# Reading One Face of a DUF4468 Domain, Replacement by Replacement

The surface our binder covers is a patch of strands and loops with a short helical stretch beside it. Greasy side chains sit at its center, and positively charged ones lie around them. It belongs to a DUF4468 domain-containing protein from Bacteroidota, and the binder is a 65-residue minibinder.

Target sequence: MKKIFQLLLVLCLPVAAHAQYFELTPDGFVNASDPSKKYVVLEFPDNDQKQAYDKVDQYFQSVTGKTYDVVRVPNDRISATATEKIEALAGIFKRPYDTQYTLTIRFKDGRIRIDAPSIDQMSAEDGKLRLYPTEPQKGVDAYFIFGKDGKVKNNPGKENLEEFFNDFVNEIIAVFKTSDGQDDDDDDW

Starting binder sequence: NEAEDAIFAQVLALYRENKEESGDEDYEVSDKPLRRAVRKYSGDGFTDEQVDRVVRRLRRAIDAA

Here is the predicted structure of the unmutated complex.
């Protein structure tokens, strides 16, 4: 009976793993659970400020296939800039937009804060195509995720951006789970 | 002809798919992107006149819906 009870608890608990941390709006990314906030807070009570900083810094040192430009304020925050290809509509076509973005993570005892991602630029076809979050009141020859009225014009772009940055939040959470101690216990000497 | 019909159907299907996916009730595509799509799928095999005919057919089909 205990095995059945434990299985049901596991099945009930994973629902929270589908929570969306950030949502893209005409005003940029916001906390999906509280749109008045442009950050999420994650609790890691077993980590002091330095331990949390070191774990996230190790993530940025160890990541491969992507080059981050990282600015460090020791134990206080990490700001990282990189580029990712994000597919979005360009009229009748879908195009991979080179998306330059900045992430900022702040640290305190027992918790971290991830600021809403900043999208610095999206461009495709060697800079000939531009994608901006929101269409300005004065017309611009570009594509937009949101129109002047704040309604979505490029849902694939919106969804793919949200997926990318929410996947990042999950990667950071995983850093804290996998580094609760060195798991080199396969060193059976 | 059969080649023009195939390209027409292919681009029209692309337009309809992207209209639905866009989330934009006012989704519109001008003739320039349509021409680019026809040229892409026809390659070097279409004359400018064939491209223009297919674009006019696409415009009519899009505007009739």
């Amino acid at each position: 009976m205990k095995k059945i009870f434990q299985l049901l608890l596991v099945l009930c608990l994973p629902v929270a793993a589908h929570a969306q941390y950030f949502e893209l709006t005409p005003d940029g990314f916001v906390n999906a659970s509280d749109p008045s906030k442009k950050y999420v807070v994650l609790e890691f009570p077993d980590n002091d400020q330095k331990q949390a900083y070191d774990k996230v810094d190790q993530y940025f040192q160890s990541v491969t296939g992507k080059t981050y430009d990282v600015v460090r304020v020791p134990n206080d925050r990490i700001s990282a800039t990189a580029t990712e290809k994000i597919e979005a509509l360009a009229g009748i076509f879908k195009r991979p937009y080179d998306t330059q973005y900045t992430l900022t993570i702040r640290f305190k005892d027992g918790r971290i804060r991830i600021d809403a991602p900043s999208i610095d630029q999206m461009s495709a076809e060697d800079g000939k195509l531009r994608l901006y979050p929101t269409e300005p009141q004065k017309g611009v020859d570009a594509y937009f995720i949101f129109g002047k009225d704040g309604k979505v014009k490029n849902n694939p772009g919106k969804e793919n951006l949200e997926e990318f940055f929410n996947d990042f939040v999950n990667e950071i959470i995983a850093v804290f789970k996998t580094s609760d101690g060195q798991d080199d216990d396969d060193d059976d000497w | 002809n059969e080649a023009e019909d195939a390209i027409f159907a292919q681009v029209l299907a692309l337009y309809r798919e992207n209209k639905e996916e866009s989330g934009d009730e006012d989704y519109e595509v001008s003739d320039k992107p349509l021409r680019r799509a026809v040229r892409k799928y026809s390659g070097d095999g279409f004359t400018d006149e064939q491209v223009d005919r297919v674009v006019r057919r696409l415009r009519r089909a899009i505007d009739a819906a």

Everything here, structures and outcomes alike, is computed rather than measured, so whether any of these designs really binds is unknown.

In the starting model, two binder helices and the loop between them meet the target. From helix 1, Leu14 and Tyr15 rest against target Ile92, and Leu14 also reaches Phe93. Asn18 hydrogen-bonds to the backbone of Ile92, and Glu21 pairs with target Lys94. In the loop, Asp24 lies against target Lys153, and Tyr27 hydrogen-bonds to the backbone of Gly91. From helix 2, Arg36, Ala37 and Lys40 line up along Phe93. This is our first baseline. Each candidate changes one residue, and you may like to guess before I give the prediction.

## Candidate 1: G23D

Gly23 sits in the binder's loop, next to Asp24. Modeling suggests that, upon G23D, the binder loses affinity for the target. The glycine makes only light contact with target Val152 and Asn155, and with aspartate the model finds no reliable placement, so new contacts can't be read. Perhaps the loop has little room for a side chain here. The baseline stays as it is.

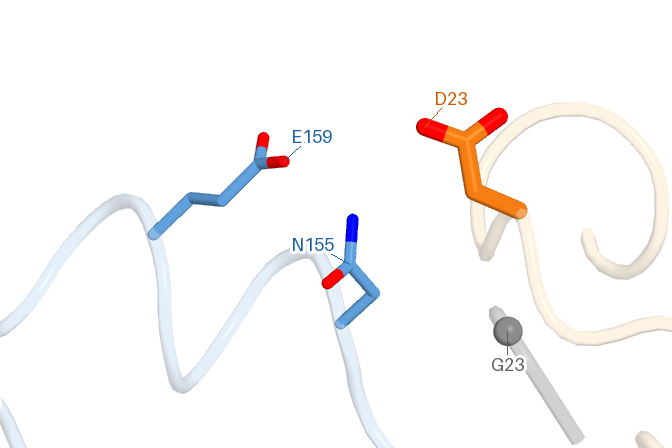
Close-up of G23D, with the old side chain in gray, the new one in orange, and target residues Asn155 and Glu159 in blue. In every panel, a dashed line is a polar contact in that particular model; the text follows the consensus of the predictions, so the two can differ.

## Candidate 2: P33E

Pro33 is in helix 2 of the binder. Should P33E be adopted, the target is predicted to be held more tightly. The proline only grazes target Ile92 and Phe93, whereas the glutamate hydrogen-bonds to target Tyr143. Tyr15 loses its packing against Ile92 in the same model. A plausible reason for the gain is that a polar, charged side chain can use the tyrosine's hydroxyl, which proline cannot. P33E joins the baseline.

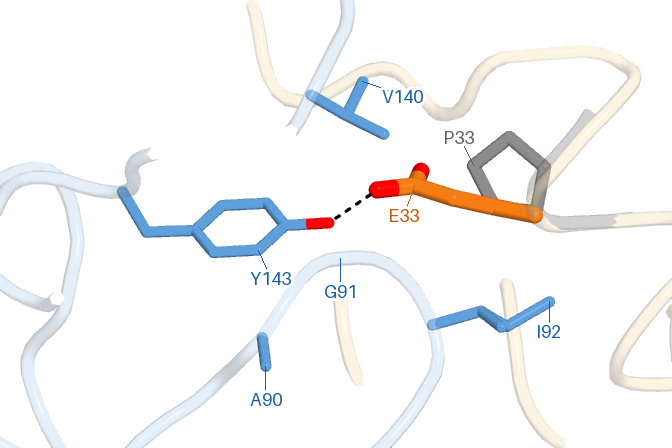
Close-up of P33E, with target residues Ala90, Gly91, Ile92, Val140 and Tyr143.

## Candidate 3: Y15F

Tyr15, on helix 1, now touches target Ile92 only lightly. In terms of binding the target, Y15F presumably makes the binder superior to the baseline. The new phenylalanine itself has no lasting contact with the target. The changes appear elsewhere: Asp24 forms a salt bridge with target Lys153, and Tyr27 packs against Leu89. Nothing at position 15 directly explains the gain, though losing a hydroxyl may suit a greasy neighborhood. Y15F is carried forward.

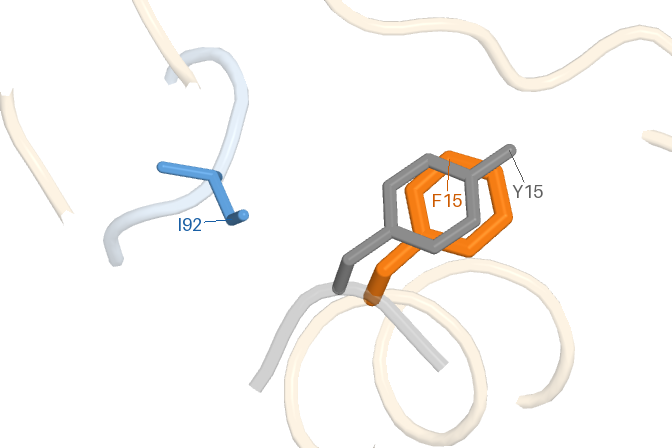
Close-up of Y15F, with target residue Ile92.

## Candidate 4: Y27R

In the baseline, loop residue Tyr27 lies against target Leu89 and Gly91 and hydrogen-bonds to the backbone of Gly91. Modeling suggests that, upon Y27R, the binder loses much of its affinity for the target. With arginine there is no dependable pose to inspect. Arginine can hydrogen-bond too, so the likelier loss is the aromatic ring. The baseline keeps Tyr27.

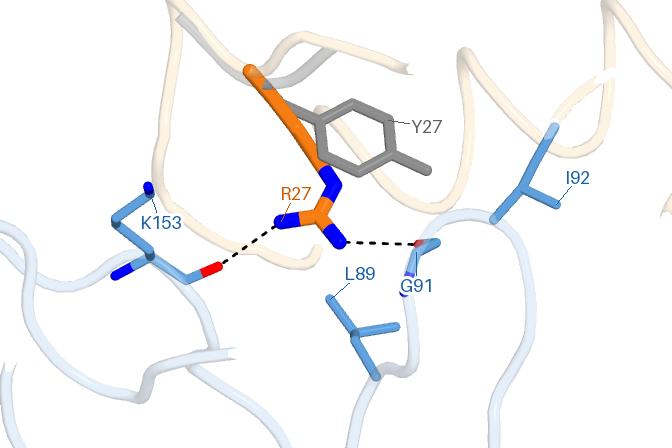
Close-up of Y27R, with target residues Leu89, Gly91, Ile92 and Lys153.

## Candidate 5: K40Y

Lys40, on helix 2, runs along target Phe93. Should K40Y be adopted, the target is expected to be held about equally tightly. The tyrosine covers the same Phe93, but the model no longer shows Asp24's salt bridge with Lys153 or Tyr27's packing on Leu89. An aromatic partner for Phe93 may be offset by those losses. The baseline keeps its lysine.

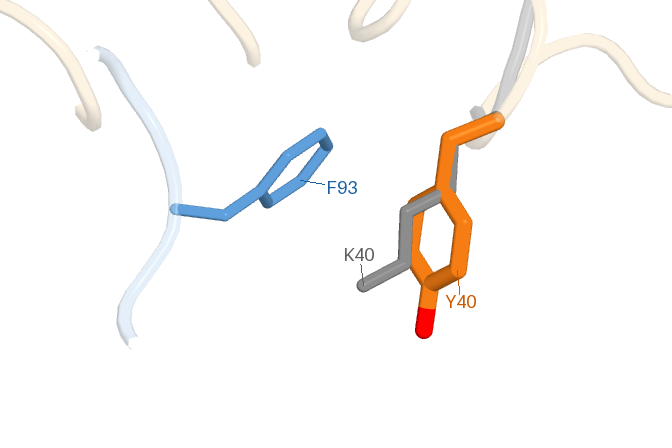
Close-up of K40Y, with target residue Phe93.

## Candidate 6: D24R

Asp24, in the loop, packs against target Lys153 and forms a salt bridge with it. In terms of binding the target, D24R presumably makes the binder far inferior to the baseline. The model offers no trustworthy position for the arginine. The likely reason is charge: a positive side chain replaces a negative one opposite a lysine. Asp24 stays.

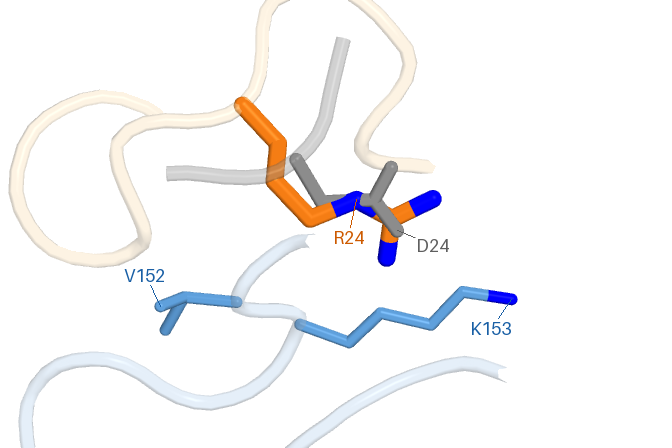
Close-up of D24R, with target residues Val152 and Lys153.

## Candidate 7: D24W

The same aspartate now gives way to a large aromatic residue. Modeling suggests that, upon D24W, the binder loses much of its affinity for the target. Tryptophan still packs against target Lys153, but the salt bridge is gone, as is Tyr27's packing on Leu89. Surface contact with the lysine apparently doesn't make up for the missing negative charge. Asp24 remains in the baseline.

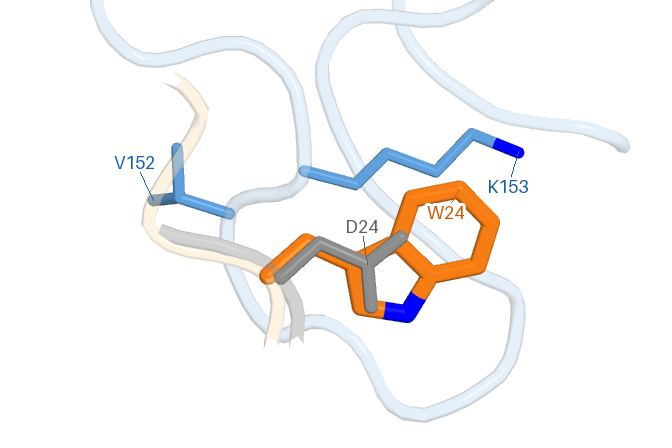
Close-up of D24W, with target residues Val152 and Lys153.

## Candidate 8: D24T

Threonine is small and polar but uncharged. Should D24T be adopted, the target is predicted to be held far more weakly. Where Asp24 packs against and pairs with target Lys153, threonine only skims Lys153 and Val152. Polarity without charge seems to be a poor substitute here. The baseline is unchanged.

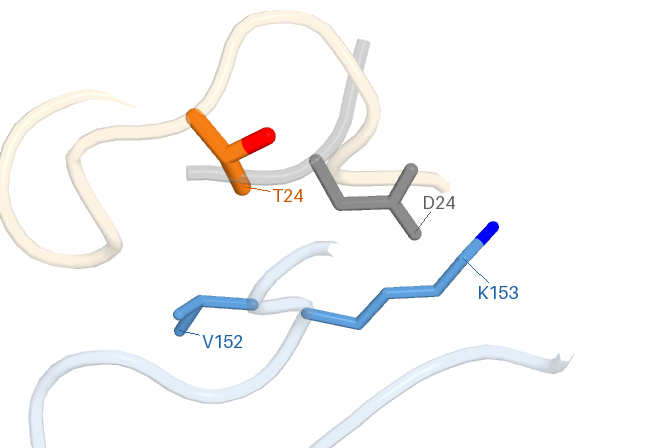
Close-up of D24T, with target residues Val152 and Lys153.

## Candidate 9: Y27L

Back to loop residue Tyr27, with its packing on target Leu89 and Gly91 and its hydrogen bond to the Gly91 backbone. In terms of binding the target, Y27L presumably makes the binder far inferior to the baseline. Again the model settles on no clear pose. Leucine is greasy, but it has neither the aromatic ring nor the hydroxyl, and both may matter. Tyr27 stays.

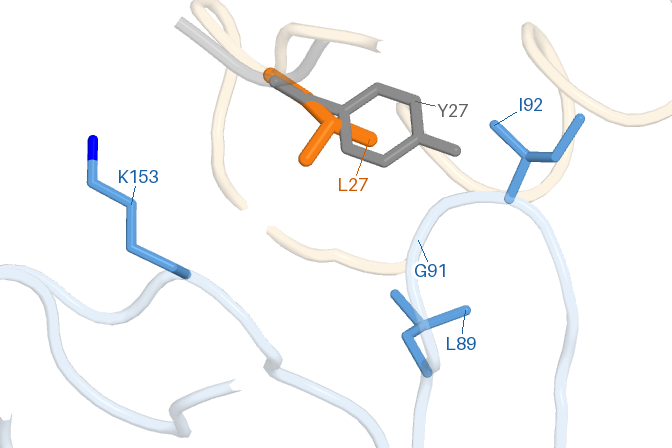
Close-up of Y27L, with target residues Leu89, Gly91, Ile92 and Lys153.

## Candidate 10: L14A

Leu14, on helix 1, packs against target Ile92 and Phe93. Modeling suggests that, upon L14A, the binder gains affinity for the target. Alanine itself only brushes Ile92, yet its neighbors do more: Val11 and Phe15 now pack on Ile92, and Glu17 forms a salt bridge with target Lys94. A smaller side chain may let the helix sit in a way that favors these contacts. L14A enters the baseline.

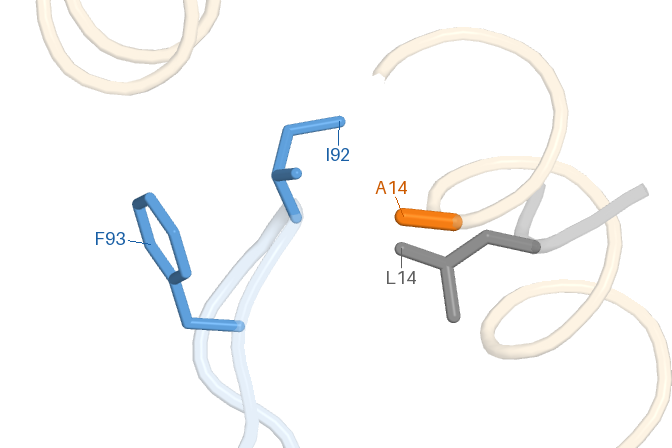
Close-up of L14A, with target residues Ile92 and Phe93.

## Candidate 11: E33Y

Glu33, which came in with P33E, packs against target Tyr143 and hydrogen-bonds to it. Should E33Y be adopted, the target is expected to be held far more weakly. This is puzzling, because tyrosine packs on both Leu129 and Tyr143 and hydrogen-bonds to Asp141. Arg36 also moves out of its close approach to the like-charged Arg95. The listed contacts don't account for the drop; the bulk of the new ring may carry a cost they don't show. Glu33 is kept.

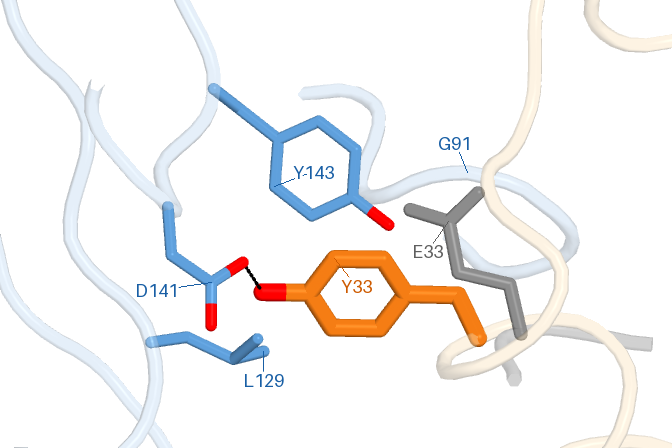
Close-up of E33Y, with target residues Gly91, Leu129, Asp141 and Tyr143.

## Candidate 12: K40Y

This replacement returns, now on a baseline that includes L14A. In terms of binding the target, K40Y presumably makes the binder superior to the baseline. Lys40 packs on target Phe93 but sits near the like-charged Arg95. Tyrosine keeps the Phe93 packing and removes that clash of charges, a reasonable explanation for the gain. The different background may be why the prediction differs from the earlier one. This time K40Y is carried forward.

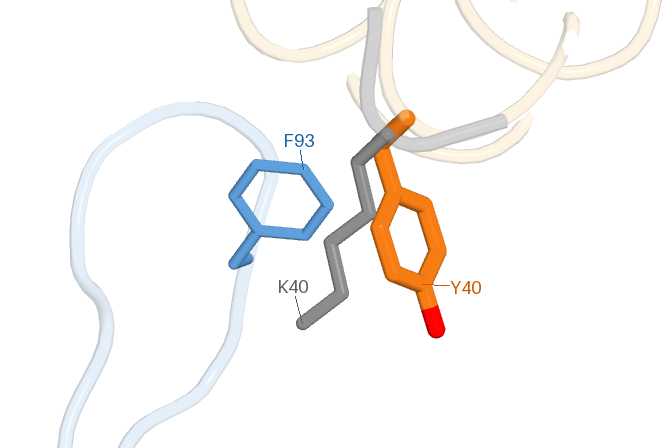
Close-up of K40Y, with target residue Phe93.

## Candidate 13: A37L

Ala37, on helix 2, packs against target Ile92 and Phe93. Modeling suggests that, upon A37L, the binder loses much of its affinity for the target. No firm pose emerges for the leucine. Since alanine already touches both residues, the larger side chain may simply be too big for the space. Ala37 stays.

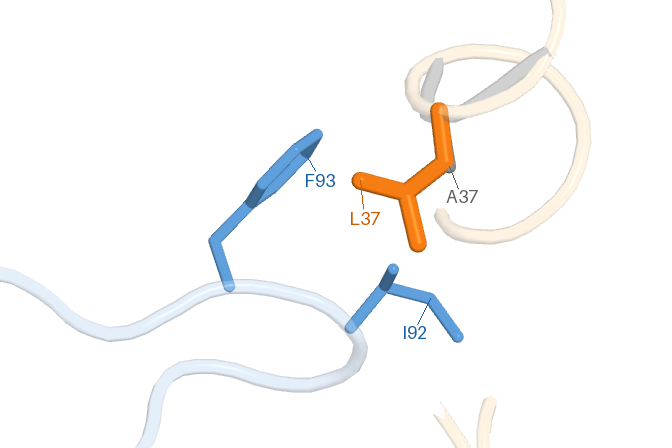
Close-up of A37L, with the variant laid onto the earlier design's pose, and target residues Ile92 and Phe93.

## Candidate 14: Y41K

Tyr41, on helix 2, has only slight contact with target Phe93. Should Y41K be adopted, the target is predicted to be held far more weakly. The whole pose shifts. Lys41, Val11 and Ala14 now pack on Phe93, and Arg36 hydrogen-bonds to Tyr143. In exchange, Phe15 leaves Ile92, Glu17 loses its salt bridge with Lys94, and Asn18 loses its hydrogen bond to the Gly91 backbone. The losses plausibly outweigh the gains. The baseline keeps Tyr41.

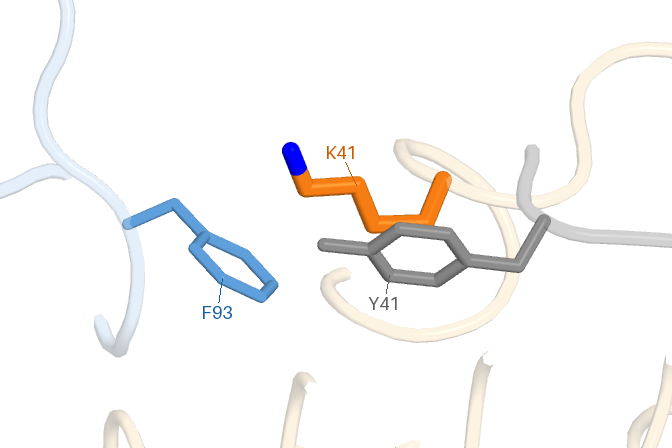
Close-up of Y41K, with target residue Phe93.

## Candidate 15: L34M

Leu34, on helix 2, packs against target Ile92. In terms of binding the target, L34M presumably makes the binder far inferior to the baseline. Methionine is greasy too, but it keeps no stable contact with the target. Its more flexible chain may fill this spot less well. Leu34 stays.

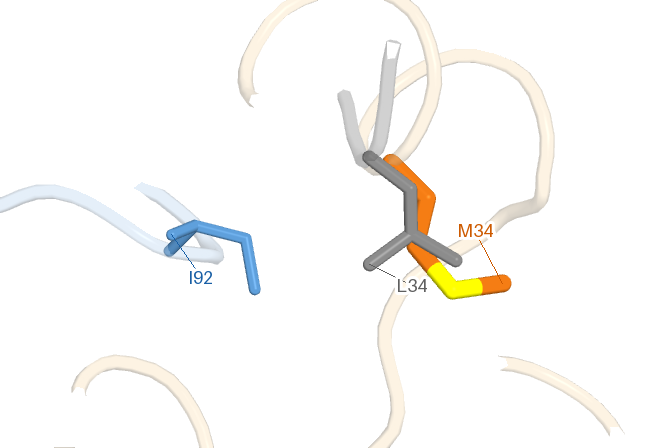
Close-up of L34M, with target residue Ile92.

## The design we end with

The overall best is therefore the baseline carrying P33E, Y15F, L14A and K40Y, and it is predicted to bind far better than the starting design.

Final binder sequence: NEAEDAIFAQVLAAFRENKEESGDEDYEVSDKELRRAVRYYSGDGFTDEQVDRVVRRLRRAIDAA

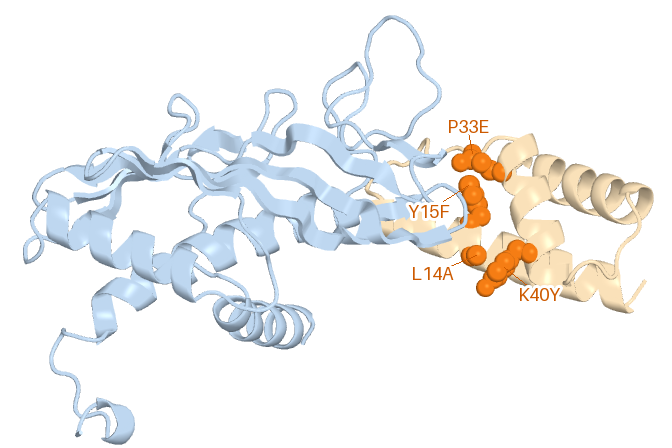
The whole final complex, with the target in pale blue, the binder in pale orange, and the side chains that differ from the start as orange spheres.

## What this target wants from a binder

The predictions favor a compact, greasy contact with target Ile92 and Phe93. On helix 2, that means leucine at 34, alanine at 37 and an aromatic residue at 40, although tyrosine at 40 helps only in the later background. On helix 1, alanine at 14 and phenylalanine at 15 are favored, with Val11 and Phe15 meeting Ile92 in the final model. Avoid extra bulk at 37, and leave Tyr41 in place despite its slight contact.

Around that center, the predictions favor matching charge and polarity. Keep a negative charge at 24, near Lys153: arginine, tryptophan and threonine all fare far worse. The salt bridge may not be the whole story, since candidate 5 loses it and still holds level. Glu17 and Glu21 face Lys94 in the final model, though neither was tested by replacement. At 33, glutamate beside Tyr143 is preferred to both proline and tyrosine.

Finally, keep tyrosine at 27, where it packs on Leu89 and Gly91 and hydrogen-bonds to the Gly91 backbone; neither arginine nor leucine replaces it. Leave glycine at 23, where aspartate is predicted to do worse. And count contacts with caution: candidates 11 and 14 both gain some, and both are predicted to bind far more weakly.